Mutations in an antibody Fv against a Chitinophagaceae DUF3805 domain-containing protein

The target was a DUF3805 domain-containing protein from Chitinophagaceae: MSQIKLISYISQSATFKILYPKDFILNEDEDGIVTITSPITYSNLTLSGYHGNIEIDEKVLTEFFEDATEAYIPISPTTKDITTDRLYIEQAFKQDNINWIWWAVAKENQIIMISVNSEDELSEEDYNLYRYMIDQIEIYPAEFED

The starting Fv, with heavy chain (HC) and light chain (LC) each numbered sequentially: VH: QVQLQESGPGLVAPSQSLSITCTVSGFSFSGSVMNWVRQPPGKGLEWLGMIWTDGAIFYNSALKSRLSISKDNSKSQVFLKMNSLHTDDTARYYCARLQGGFFFYWGQGTTVTVSS VL: DIVLTQSPASLSASVGETVTITCRASGNTENVLAWYQQKQGKSPQLLVYYADDLEDGVPSRFSGSGSGTQYSLKINSLQPDDFGSYYCQHSDYKSTTFGGGTKLEIK

Predicted structure:
Amino acid sequence: MSQIKLISYISQSATFKILYPKDFILNEDEDGIVTITSPITYSNLTLSGYHGNIEIDEKVLTEFFEDATEAYIPISPTTKDITTDRLYIEQAFKQDNINWIWWAVAKENQIIMISVNSEDELSEEDYNLYRYMIDQIEIYPAEFED
Amino acid sequence: QVQLQESGPGLVAPSQSLSITCTVSGFSFSGSVMNWVRQPPGKGLEWLGMIWTDGAIFYNSALKSRLSISKDNSKSQVFLKMNSLHTDDTARYYCARLQGGFFFYWGQGTTVTVSS
Amino acid sequence: DIVLTQSPASLSASVGETVTITCRASGNTENVLAWYQQKQGKSPQLLVYYADDLEDGVPSRFSGSGSGTQYSLKINSLQPDDFGSYYCQHSDYKSTTFGGGTKLEIK
Repeated sequence: MSQIKLISYISQSATFKILYPKDFILNEDEDGIVTITSPITYSNLTLSGYHGNIEIDEKVLTEFFEDATEAYIPISPTTKDITTDRLYIEQAFKQDNINWIWWAVAKENQIIMISVNSEDELSEEDYNLYRYMIDQIEIYPAEFED
Repeated sequence: QVQLQESGPGLVAPSQSLSITCTVSGFSFSGSVMNWVRQPPGKGLEWLGMIWTDGAIFYNSALKSRLSISKDNSKSQVFLKMNSLHTDDTARYYCARLQGGFFFYWGQGTTVTVSS
Repeated sequence: DIVLTQSPASLSASVGETVTITCRASGNTENVLAWYQQKQGKSPQLLVYYADDLEDGVPSRFSGSGSGTQYSLKINSLQPDDFGSYYCQHSDYKSTTFGGGTKLEIK
């Protein structure tokens, strides 16, 4: 962390901004899915935004998260955190010998679904890096023409 | 391979409007964040505004009341309109594509002269 | 919005000299800082992005440095082809900002 040079990236749809290590490889595909890959551990952090015309509450976010992760095998309890600024869900999973952590973060009418996968279990240091990156995400409310 | 080409009116009278079209080829236009930048003769670069892929639009605050940006994904075109022209709006107008916060691709620019 | 203050506004130097152009930001750019070269009558061309990454085809005698609010472009062993104007740039969610420019003249 303190020795890692961080840079920022804003998704092309202007949904979120993320800080990430400069030596990691970032790609945004034509569907707006952002993937950030460690060149050392080959773990992949993936971010995708979802929005609607309603404010997202804990129930809506929990149902969305459970639906999105339905195919994965849970290996931890769900962790939830609610602040005045946003909603947060985290849970660890396994699928096909790949370790997964999924997060869902919501603010106003936006949900950012985030996952990391790796063949090996994440070290505490790697987890803390990804958690820091998620904590620093800026979520931009979508402007709808209503 | 990527090309951005501006097309504008050349000469325009004060108080009138200008309209400039930027046509993009060689890359996915719908996945492009497009910006307008102008440069008065002998002066620096001045950002005018941008349009994100989801349609969010932001303008230079000093010029916002006179500017309008729009796009047509089916034609791979982004448009700039400026109303109530003054002679100091004389400039070369560029479109440029923003990637990761930077302009890797610029059009050639089109010169607009505002004169009686 | 972030303001970029570029200095010097103009600069004359001889072929073979080393020159440095600076760009100060009014706030942290998170290293989203670029340098452009513009030759007379041409469009700007990207030289450096993310403060210190050289664009493909840019000679290695150009280098960028800095972080936070302080940035520099250095040109070693100045060549006749290097004269023109130089601009720093930052973008965020709501705006793009350019420095005022530096006109580099070769003696």

Every structure and every verdict on binding here came from computation, not measurement.

The first mutant, HC A56->I in CDR-H2, was expected to enhance affinity. Alanine had made no steady contact, whereas isoleucine just reached target S13 and A14. The larger side chain may have helped cover the edge of that target loop, and this mutant became the working design.

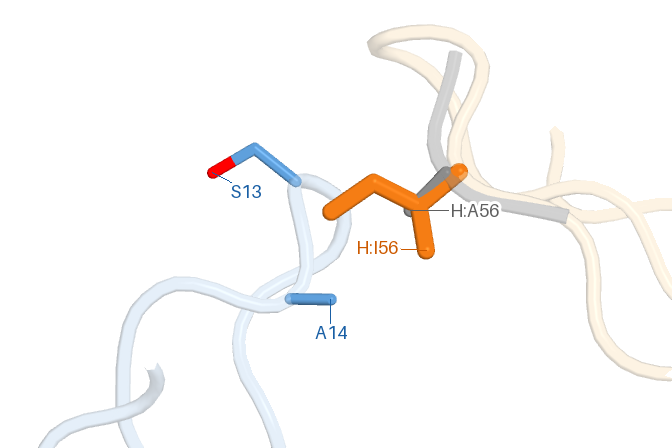
HC A56->I beside target S13 and A14, with the old side chain gray, the new one orange and target residues blue. In every panel, a dashed line is a polar contact in that particular model; the description keeps to bonds found in a majority of the models.

HC W52->T in CDR-H2, combined with LC Y93->V in CDR-L3, sharply decreased predicted affinity. The tryptophan had rested against target I10, Q12 and A14, and the tyrosine against target A14 and Y140. The mutant could not be placed reliably and was dropped. Small branched residues probably could not replace the broad surfaces of two rings around target A14.

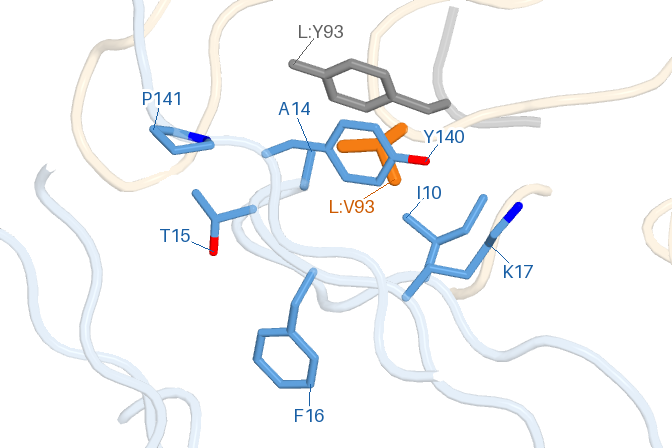
LC Y93->V near target I10, A14 and Y140.

Together, HC S28->F, LC V32->N and LC Y50->M were expected to reduce affinity greatly. HC S28 had no steady contact, but LC V32 had touched target S8, while LC Y50 lay against target I7 and hydrogen-bonded to the S8 backbone. Disruption along this target strand was plausible, although no dependable pose emerged to confirm it. None was kept.

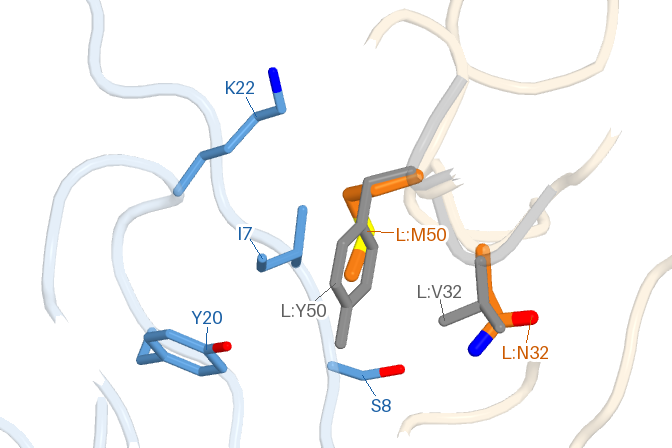
LC Y50->M and V32->N, laid onto the earlier pose, with target I7, S8, Y20 and K22.

With LC Y93->R alone, predicted affinity increased. Arginine preserved the packing against target A14 and Y140 and added a hydrogen bond to the A14 backbone. Its long stem apparently stood in for the ring while its tip supplied a donor for a backbone carbonyl. The mutation was carried forward.

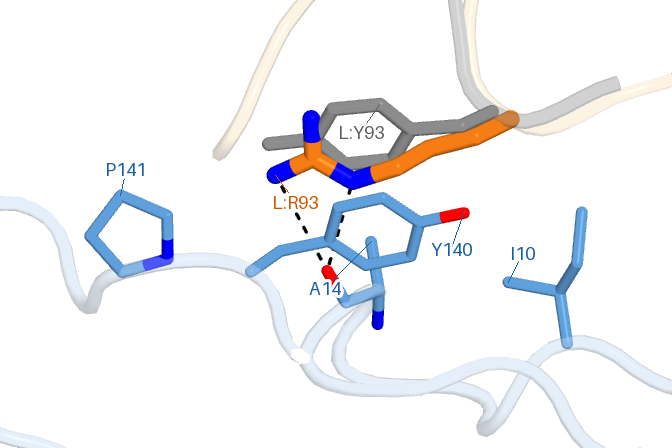
LC Y93->R among target I10, A14, Y140 and P141.

Pairing HC W52->I with LC E30->Y in CDR-L1 brought a large decrease in predicted affinity. The glutamate had formed a salt bridge with target K17, hydrogen-bonded to target S8 and packed against S8 and L19, despite the like charge of target E138 nearby. The mutant gave no trustworthy pose and was discarded. Losing that carboxylate, the HC ring against target I10, Q12 and A14, or both could have been responsible.

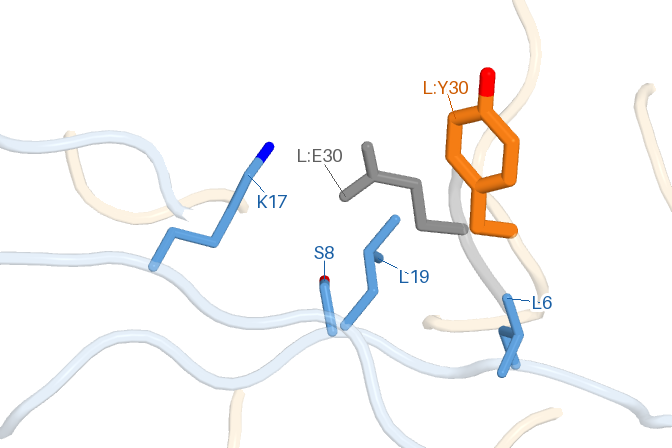
LC E30->Y, laid onto the earlier pose, with target L6, S8, K17 and L19.

HC G31->S in CDR-H1 plus HC W52->Y was expected to enhance affinity. Where glycine had only grazed target Q12, serine hydrogen-bonded to it through the binder's backbone and also touched target E30. Tyrosine kept the tryptophan's partners and added target S13, suggesting that a smaller ring still fitted the loop. Elsewhere, LC R93 gained packing against target I10, and HC T53 lost its bond to the target S13 backbone. Both mutations entered the working design, with their separate contributions unresolved.

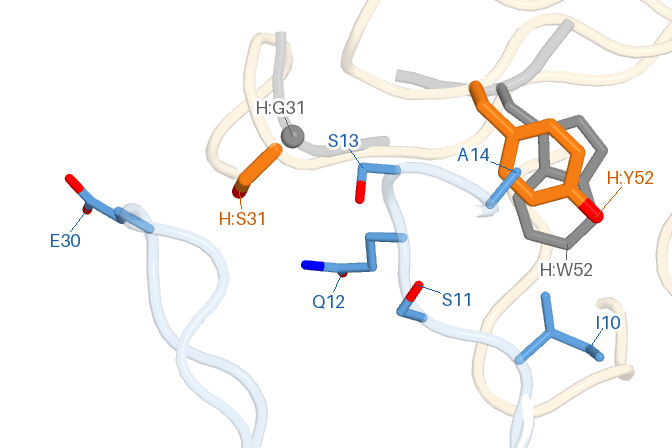
HC W52->Y and G31->S beside target I10 through A14 and target E30.

Predicted affinity decreased with LC R93->K. Lysine still lay against target A14 and Y140, but the backbone hydrogen bond disappeared, and neither it nor HC Y52 packed against target I10. Positive charge alone therefore seemed insufficient, with arginine's reach and flat, donor-rich tip the likelier advantages. Arginine stayed.

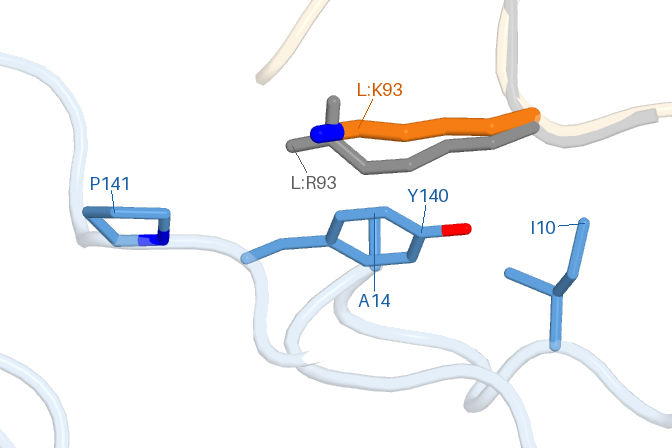
LC R93->K near target I10, A14, Y140 and P141.

The combination of HC D54->S in CDR-H2 and HC G100->K in CDR-H3 increased predicted affinity. Serine retained the aspartate's contact with target S13 and added a hydrogen bond to its backbone, while HC T53 recovered its own bond there. Glycine had scarcely reached target Y9, but lysine stretched along target Y9 and L26 and bonded to the L26 backbone. Either a closer polar fit or the wider footprint could explain the gain, and both mutations were retained.

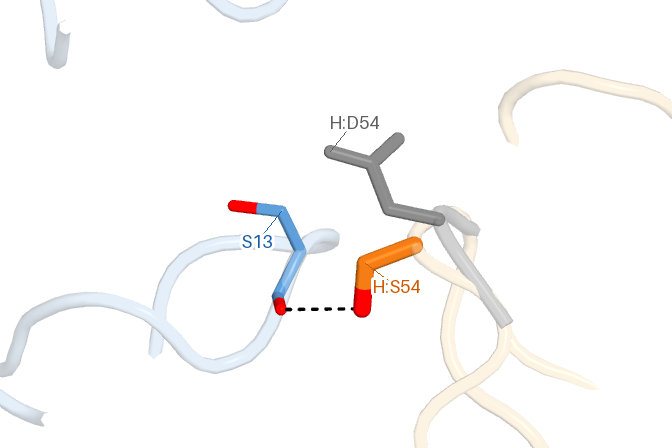
HC D54->S next to target S13.

On its own, HC Y52->I was expected to reduce affinity severely. Tyrosine had spanned target I10, Q12, S13 and A14, whereas isoleucine met only S13. HC T53 also lost its backbone-to-backbone bond with target Q12, and HC S54 lost its hold on target S13. The ring thus appeared both to cover the target loop and to position its CDR-H2 neighbors. The working design kept tyrosine.

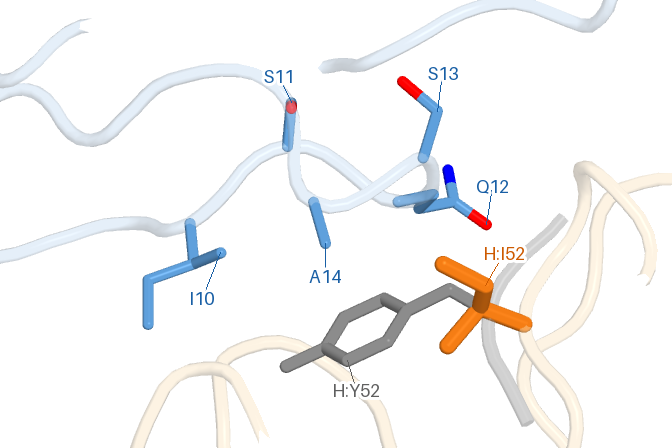
HC Y52->I beside target I10 through A14.

LC K94->R with LC T96->V left predicted affinity essentially unchanged. Neither CDR-L3 position made steady contact with the target before or after these substitutions, which preserved charge at one site and shape at the other. The pair was not adopted.

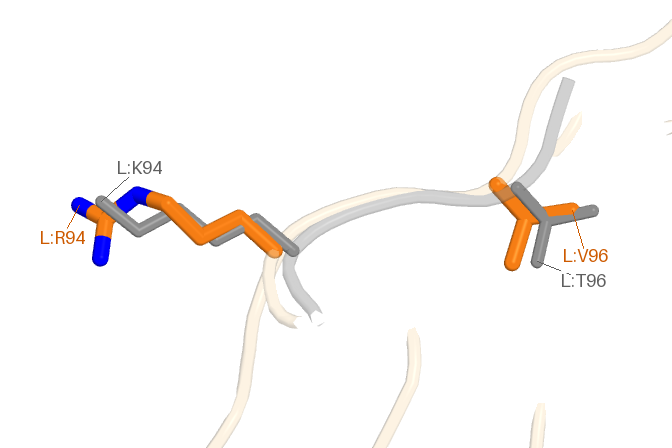
LC K94->R and T96->V, with no target residue close enough to draw.

HC I56->T was expected to make little difference to affinity. Isoleucine had brushed target S13, A14 and A142, while threonine settled against A14. This peripheral site seemed to accept a branched side chain whether polar or not, and isoleucine remained.

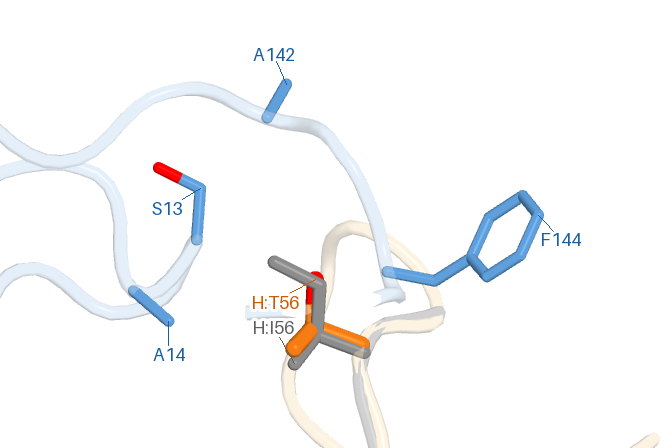
HC I56->T near target S13, A14, A142 and F144.

For the mutant carrying HC F29->L, HC F102->I and LC K94->R, predicted affinity increased. None of these positions steadily touched the target in either form. Elsewhere, LC E30 regained packing against target L19, and LC Y50 lost a hydrogen bond to target Y20. The contacts did not explain the result, though an indirect effect on loop shape was possible. All three mutations joined the working design.

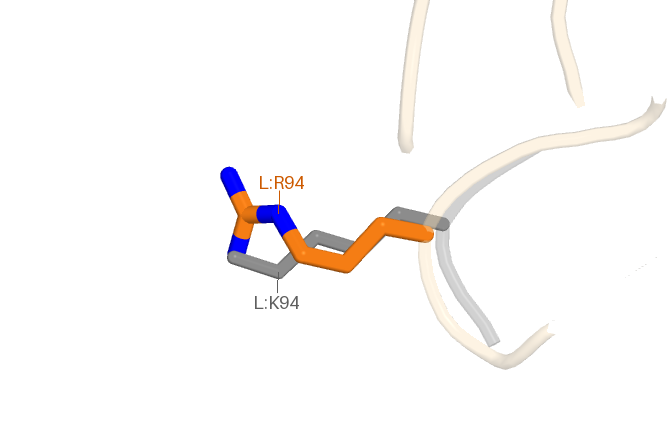
LC K94->R, with no target residue near enough to show.

HC S31->A, HC S32->T and LC E30->I were jointly expected to reduce affinity. Both serines had made only glancing contact. Alanine gained a bond from its backbone to target Q12 and packing against target E30, while threonine still only skimmed Q12. The isoleucine lay against target I7, S8 and L19 but lacked the glutamate's hydrogen bond to S8 and salt bridge with target K17. Those polar losses were the likeliest cause, and the mutant was set aside.

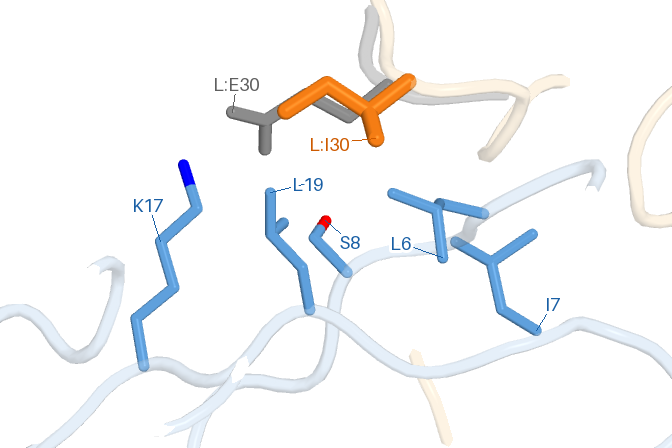
LC E30->I among target L6, I7, S8, K17 and L19.

Combining HC T53->G with LC R93->Y decreased predicted affinity steeply. Glycine kept the backbone-to-backbone bond with target Q12 but gave up threonine's packing there and its side-chain bonds to the Q12 and S13 backbone. Tyrosine matched arginine's packing without bonding to target A14. HC Y52 also lost contact with target S13, while LC D53 gained packing against target K22. The missing hydrogen bonds at both mutated sites probably contributed, and neither mutation was kept.

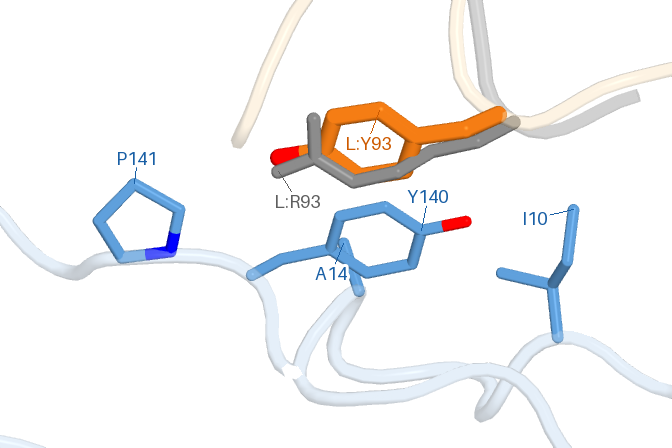
LC R93->Y beside target I10, A14, Y140 and P141.

With HC Y52->W, HC I56->R and LC R93->Y, predicted affinity stayed about level. Tryptophan covered the same target residues as tyrosine had, and LC position 93 again lost its bond to the target A14 backbone. However, HC R56 replaced isoleucine's faint contacts with hydrogen bonds to the backbone of target A14 and P141, which may have compensated. The working design was unchanged.

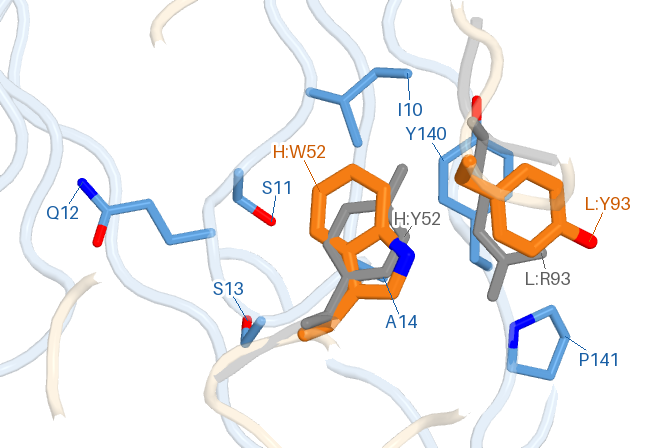
HC Y52->W and LC R93->Y around target I10 through A14, Y140 and P141.

The best design overall carried HC F29->L, G31->S, W52->Y, D54->S, A56->I, G100->K and F102->I, with LC Y93->R and K94->R. Its interface was modelled with confidence, and its predicted affinity was far above that of the starting Fv.

Its sequence was: VH: QVQLQESGPGLVAPSQSLSITCTVSGFSLSSSVMNWVRQPPGKGLEWLGMIYTSGIIFYNSALKSRLSISKDNSKSQVFLKMNSLHTDDTARYYCARLQKGIFFYWGQGTTVTVSS VL: DIVLTQSPASLSASVGETVTITCRASGNTENVLAWYQQKQGKSPQLLVYYADDLEDGVPSRFSGSGSGTQYSLKINSLQPDDFGSYYCQHSDRRSTTFGGGTKLEIK

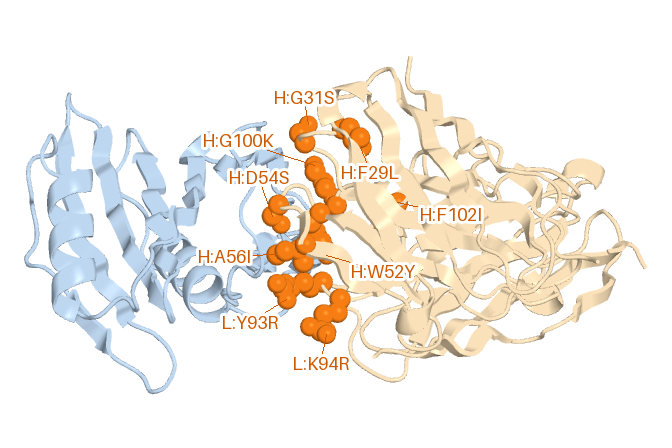
The whole final complex, with the target pale blue, the binder pale orange and side chains that differ from the start as orange spheres.

Overall, the predictions favored a binder that covered target I10 through A14 and hydrogen-bonded to the backbone there. That meant an aromatic ring at HC 52, threonine at HC 53 and arginine at LC 93, where lysine and tyrosine each did less well. HC 56 preferred isoleucine or threonine to alanine. Serine at HC 54 and lysine at HC 100, the latter reaching target Y9 and L26, were favored as a pair.

Along the neighboring target strands, the favored designs kept LC V32 and Y50 against target S8 and I7, and an acidic LC E30 opposite target K17. LC D52 and D53 supplied further negative charge toward target K5 and K22, and LC N31 bonded to the target L6 backbone, although these three were never varied. The predictions argued most clearly against removing the ring at HC 52. On the less direct evidence of combined mutations, they also disfavored glycine at HC 53, an uncharged bulky residue at LC 30, and replacing LC V32 and Y50 together.